Designing a minibinder against a mitomycin resistance protein

The target is the mitomycin resistance protein from Burkholderiales.

Target sequence: MSIKPPEKATRALECRSLEQIPNIGYALAADLRSIGIQWPADLIGRNAFALYLMLCKHTGVLQDPSVLDTFLAAVDFMSGSPAAPWWHYTAIRKEKYGQALQTLIDDDRSAPHRVEEAFAMYGP

Starting binder: MSEYERLQEIIEILIEIVEELIERHGDKFKDPKEQLKGLYRFAEYQGPEEVLEDIILMMEEIIEEL

Computed backbone of the complex, before any changes:
Amino acid sequence: MSIKPPEKATRALECRSLEQIPNIGYALAADLRSIGIQWPADLIGRNAFALYLMLCKHTGVLQDPSVLDTFLAAVDFMSGSPAAPWWHYTAIRKEKYGQALQTLIDDDRSAPHRVEEAFAMYGP
Amino acid sequence: MSEYERLQEIIEILIEIVEELIERHGDKFKDPKEQLKGLYRFAEYQGPEEVLEDIILMMEEIIEEL
């Protein structure tokens, strides 16, 4: 038995804070706030890959691909989709963004300036 | 040793099991392996109860694919 964190919302309309969004814990909520996503409703209509790149730019580090999966899930949930685990979004992420993400990963290892150029293209 | 670190040790073992599944069944299980690695790195963002629940759900989905 343990002290549970605040309950996750089951529907978008129930969310009052980022931490209530399924898959979003304290650390990712803070990350979202750092790139200008203050409230759950701020995710409605947003592009998850753009948010992912904004976070990478803000932190200066290419984030784990599961972060992009989690942002995909969060945007879907806030847009009215049922709650689903972040790993159910991996296939969609690979289909839509797999090539772009792989290029960023490869470039981060060998040509970091190209990663900075990509971040600039997805800026506010 | 924290509860989160114990869960990460469990995830490491599960990754080894999935590596065997990839050897046997090929690319079908590459996504589950990546997901477990993501969970390993992601665990501190969710808390131990949520990590345990994710482990259980992931493994149930993997078992259904066998």

All structures and outcomes here are computed predictions, not measurements.

The first mutant is Q35N, in the binder's helix 2, where the glutamine rests on target W86 and W87 and hydrogen-bonds to T90 and the W87 backbone. For this binder, Q35N is predicted to help binding, and it becomes the current lead. Asparagine gives up the backbone bond but still reaches both tryptophans and T90. The shorter amide may let the helix sit more snugly.

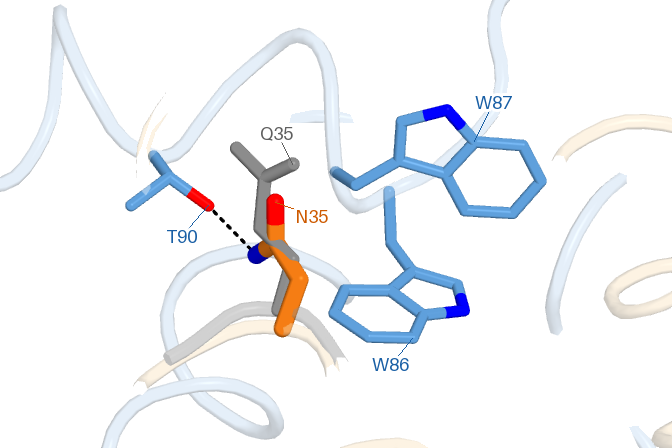
Q35N beside target W86, W87 and T90, with the old side chain gray, the new one orange and target residues blue. Here and below, any dashes link polar atoms that lie close in one sampled model; the description keeps to bonds found in a majority of the models.

Next, I13E in helix 1 joins D54N, L57E and E61V in helix 3. I13 has no steady target contact, while the other three lie against target W87, with D54 hydrogen-bonding to W86 and E61 to W87 and H88. When it comes to this set, predicted binding gets much worse. No reliable pose emerges. Lost hydrogen bonds or a charge in the binder's core could contribute, but no substitution can be singled out.

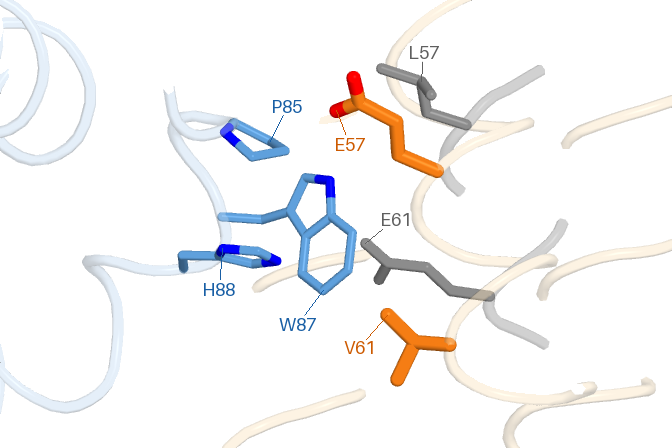
E61V and L57E near target P85, W87 and H88.

D31E and Q46L follow. Binder D31, in helix 2, touches target T90 and pairs with K94; Q46, in a loop, touches L28 and hydrogen-bonds to the backbone of N23 and G25. Against the current lead, the mutant ties on predicted affinity and is set aside. E31 finds no steady partner and L46 only grazes target N23 and W86. Binder R41 gains a salt bridge to target D64, which may offset the losses.

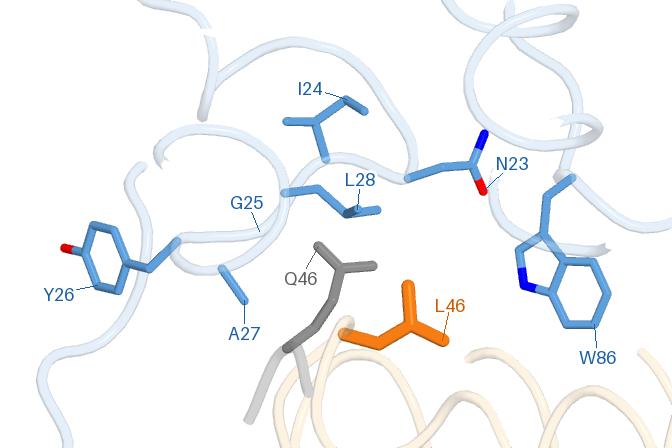
Q46L near the target's N23 to L28 stretch and W86.

D54Y replaces the helix 3 aspartate that hydrogen-bonds to target W86 and leans on W87. It is predicted to hinder binding and is dropped. Tyrosine reaches target N23, P85 and W87, but the bond to W86 goes, and binder F42 loses touch with target L28 and S66. The bulky ring seems to gain its contacts at the expense of helix 2.

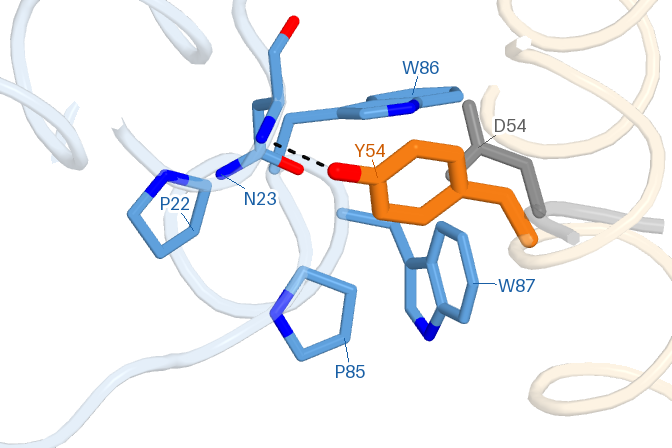
D54Y among target N23, P85, W86 and W87.

D54E changes the same aspartate, alongside E3W at a helix 1 position with no steady target contact. With this pair, predicted binding stays where it was, and the lead stands. Binder W3 stays clear of the target, while E54 keeps the bond to target W86 and the contact with W87. A carboxylate of either length appears to serve.

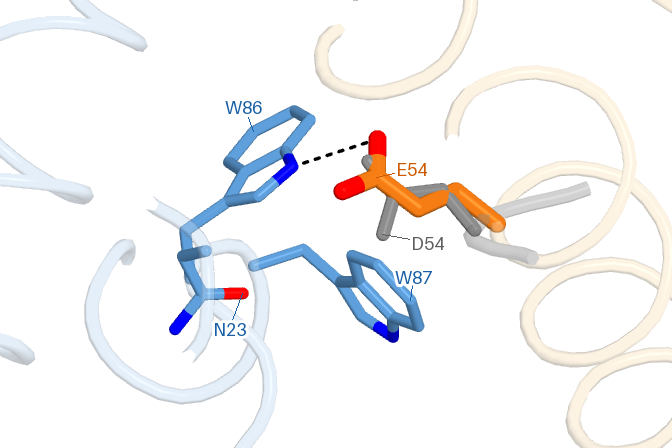
D54E near target N23, W86 and W87.

E34I replaces a helix 2 glutamate that forms a salt bridge with target R93 and lies against K94. Against the current lead, it loses heavily on predicted affinity. The complex has no dependable pose. Isolated here, the substitution suggests that this basic patch needs an acidic partner, a role a hydrocarbon side chain cannot fill.

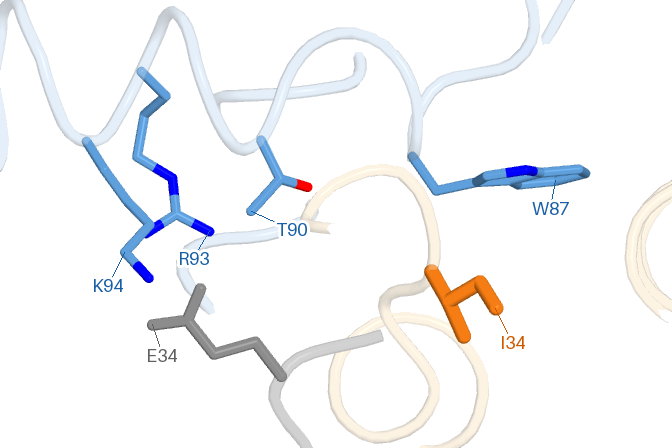
E34I, laid onto the lead's pose, near target T90, R93 and K94.

The next mutant combines D31E, F42M and Y45E in helix 2 with I63E in helix 3. Binder D31 pairs with target K94; F42 sits among L28, S66, V67 and W86; Y45 touches A27 and hydrogen-bonds to target D31; I63 has no steady contact. Together they are predicted to help binding, and all four enter the current lead. E31 keeps the salt bridge, M42 keeps L28, S66 and W86, and E63 stays off the target. E45 settles on A27 and L28 with a backbone hydrogen bond to A27, despite the like charge of target D31 nearby. That aspartate now pairs with binder R41, which may ease the repulsion. The credit cannot be divided.

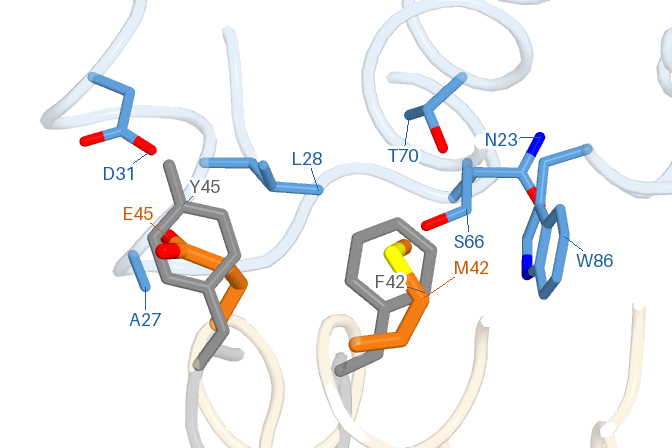
F42M and Y45E near target A27, L28, D31, S66 and W86.

N35Q and L57E are then tried together. Both old residues rest on target W87, and N35 also hydrogen-bonds to T90. Predicted binding gets much worse, and neither is kept. With no trustworthy pose, this mutant alone cannot show which substitution is responsible.

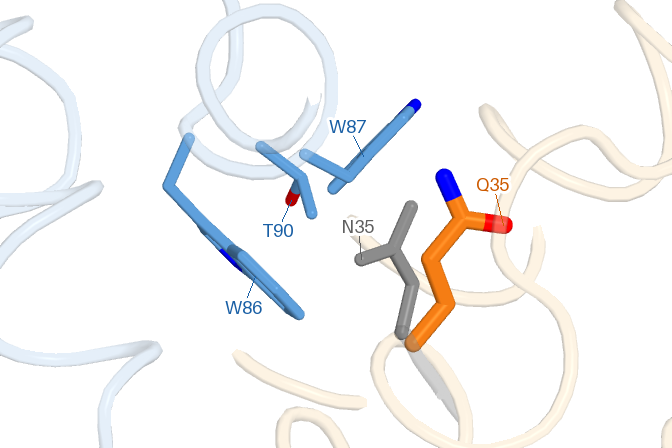
N35Q, from the paired mutant, near target W86, W87 and T90.

N35Q alone changes just the asparagine that meets target W87 and T90. Against the current lead, it loses on predicted affinity, though less severely than the pair. Glutamine keeps those contacts and adds a bond to the W87 backbone, yet binder M42 leaves target L28 and E45 loses its backbone bond to A27. As the first mutant suggested, the longer amide may hold helix 2 slightly out of place.

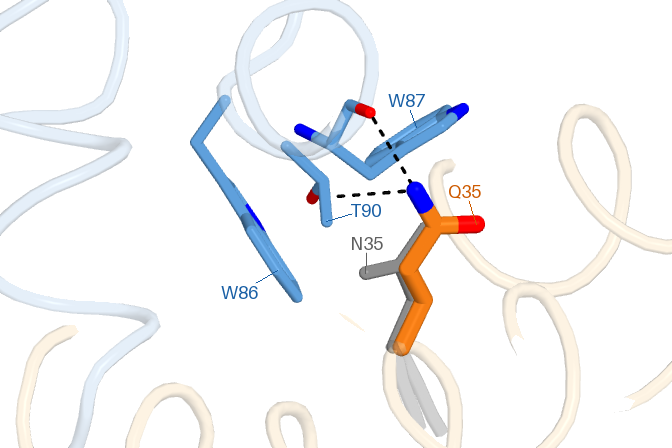
N35Q alone, near target W86, W87 and T90.

E34N, G38Q and R41Y in helix 2 come with M58E in helix 3. E34 pairs with target R93 and K94, G38 skims D64, S66 and W86, R41 pairs with target D31, and M58 lies on W86 and W87. The combination is predicted to hinder binding badly and is discarded. No pose can be assigned with confidence. Removing the acid at 34 echoes E34I, but lost charge at 41, bulk at 38 or a charge against the tryptophans could each contribute.

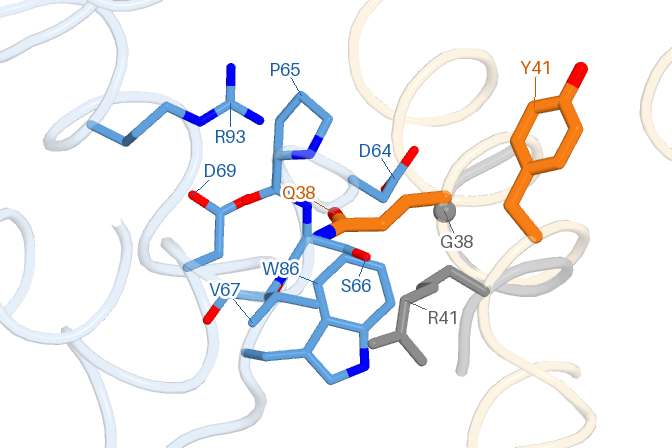
R41Y and G38Q, laid onto the lead's pose, near target D64, S66, V67 and W86.

E44G removes a helix 2 side chain that only brushes target A27. Predicted binding gets worse, so the glutamate stays. Glycine brushes A27 too, but farther along, binder E31 loses target T90 and K94, and E34 loses R93. Local contacts do not explain this; glycine may loosen the helix.

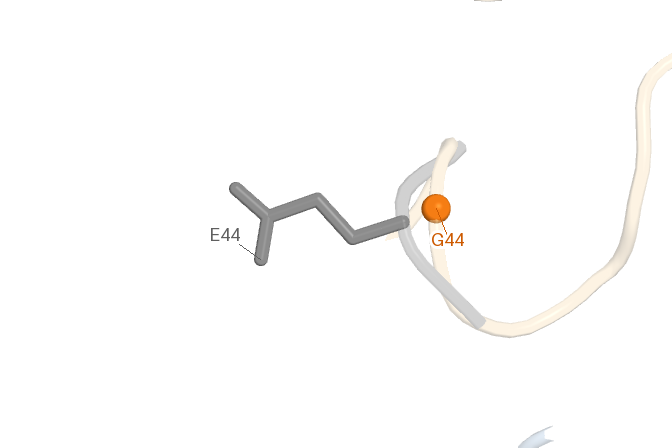
E44G, with no target residue close enough to be drawn.

G47T changes a loop residue with no steady target contact, and L57E again replaces the leucine on target W87. Against the current lead, this mutant wins on predicted affinity, and both substitutions carry forward. T47 just reaches target P5, and E57 still lies on W87, probably through its methylene groups. Binder M42 gains target T70 and E45 bonds to the G25 backbone, although E31 loses its salt bridge to K94. Neither substitution is isolated, but L57E is evidently tolerable here despite its earlier appearances.

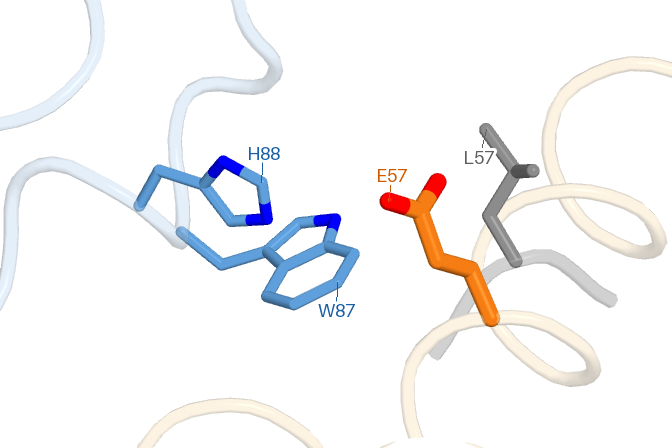
L57E near target W87 and H88.

G38A adds a methyl group where helix 2 passes close to target D64, S66 and W86. For this binder, it is predicted to hinder binding severely and is not kept. Alanine presses on W86 and the pose shifts, with binder E31 leaving target T90 and A91 and E34 losing R93. There seems to be no room for a side chain, even one that generally favors helices.

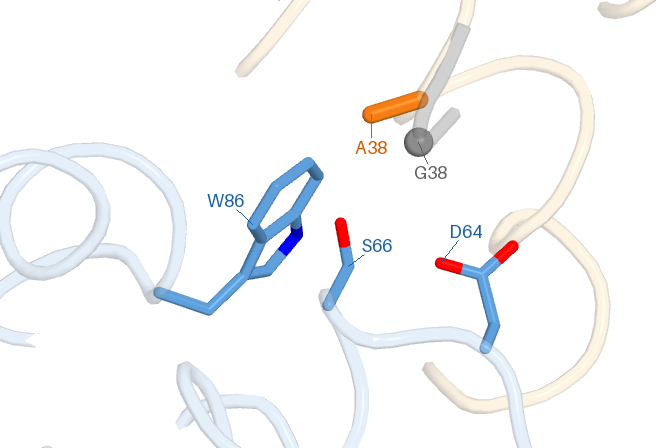
G38A near target D64, S66 and W86.

E31N shortens and neutralizes the helix 2 glutamate now resting on target T90 and A91. Predicted binding gets better, making this the current lead. Asparagine touches T90 and hydrogen-bonds to K94, while binder N35 regains target W86 and E61 bonds to W87. A short amide may fit this edge better than a long acid that had lost its charge partner.

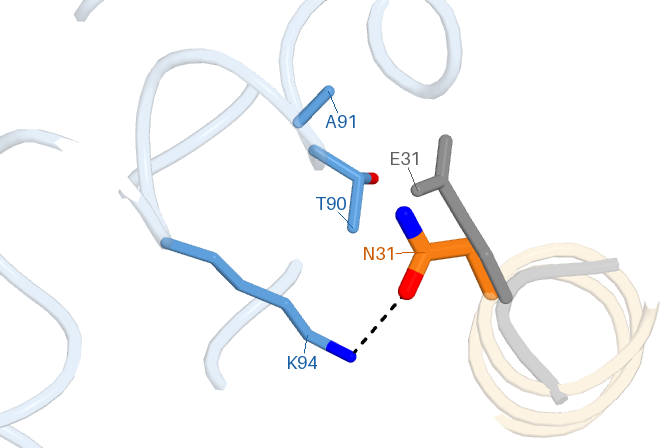
E31N near target T90, A91 and K94.

E34W and R41H both alter helix 2. E34 pairs with target R93 and K94, while R41 lies across L28, D64 and V67 and pairs with target D31. Against the current lead, the mutant loses by a wide margin on predicted affinity. No credible pose remains. Losing salt bridges to both the basic and acidic patches is a likely cause, though the shares are unknown.

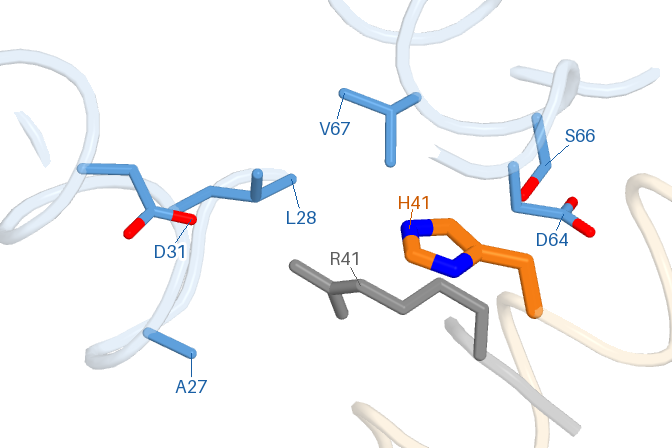
R41H, laid onto the lead's pose, near target L28, D31, D64 and V67.

E57Y puts a ring in place of the helix 3 glutamate on target W87. It is predicted to hinder binding greatly, and glutamate stays. Tyrosine touches W87 and also P85, so the contacts do not explain the drop. Since leucine and glutamate can both be accommodated, the ring may be too bulky or rigid.

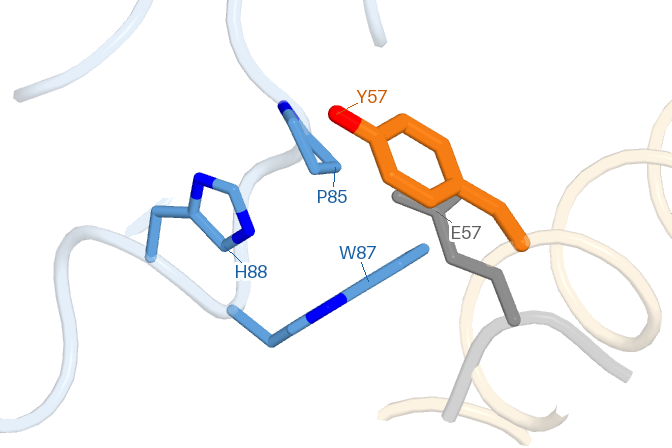
E57Y near target P85, W87 and H88.

E45K reverses the charge of the helix 2 residue that nestles against target G25, A27 and L28 and hydrogen-bonds to their backbone. Predicted binding gets much worse. Lysine pairs with target D31 and bonds to Q63, but the backbone bonds vanish and the pose shifts, taking binder R41 off target L28 and V67. These residues lie at the start of a target helix, where exposed backbone NH groups would suit a carboxylate, and the new salt bridge apparently cannot compensate.

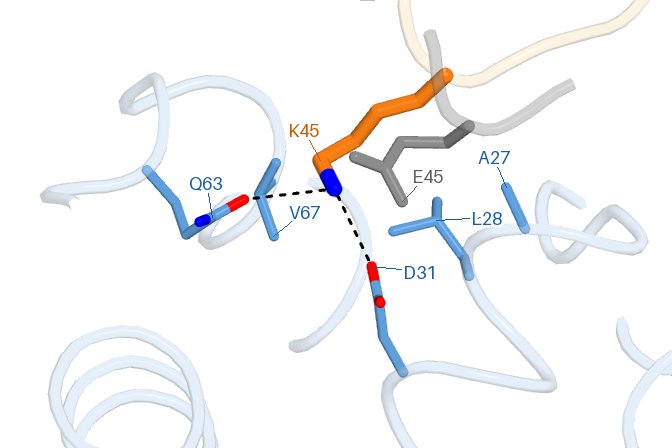
E45K, with the previous binder laid onto the new pose, near target L28, D31, Q63 and V67.

The best design is the lead established by E31N, with predicted binding far better than at the start and a confidently modelled interface. Relative to the starting binder, it carries D31N, Q35N, F42M, Y45E, G47T, L57E and I63E.

Final binder: MSEYERLQEIIEILIEIVEELIERHGDKFKNPKENLKGLYRMAEEQTPEEVLEDIIEMMEEIEEEL

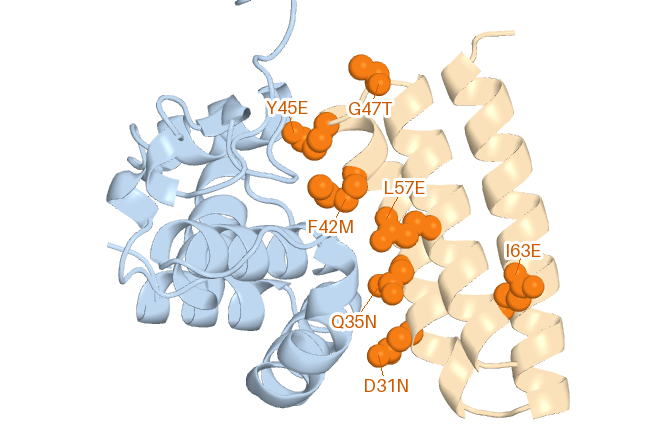
The final complex, with the target pale blue, the binder pale orange and side chains that differ from the start as orange spheres.

The predictions favor a binder whose helix 2 lies close against the target, with helix 3 helping to cover target W86 and W87. Along helix 2, they favor asparagine at 31 for target K94 and at 35 for T90, glutamate at 34 for R93 and K94, glycine at 38, and glutamate at 45 for the backbone of G25, A27 and L28. Binder R41 supplies a positive partner for target D31, and L39, M42 and M58 supply hydrophobic contact with W86, though none of these is tested alone. On helix 3, an acid at 54, leucine or glutamate at 57, and E61 bonding to target W87 and H88 fit the modelled interface.

The predictions argue against removing the acid at binder position 34, lengthening the amide at 35, adding even a methyl at 38, glycine at 44, lysine at 45 and tyrosine at 54 or 57. An extra local contact tends not to pay when it unseats the rest of helix 2.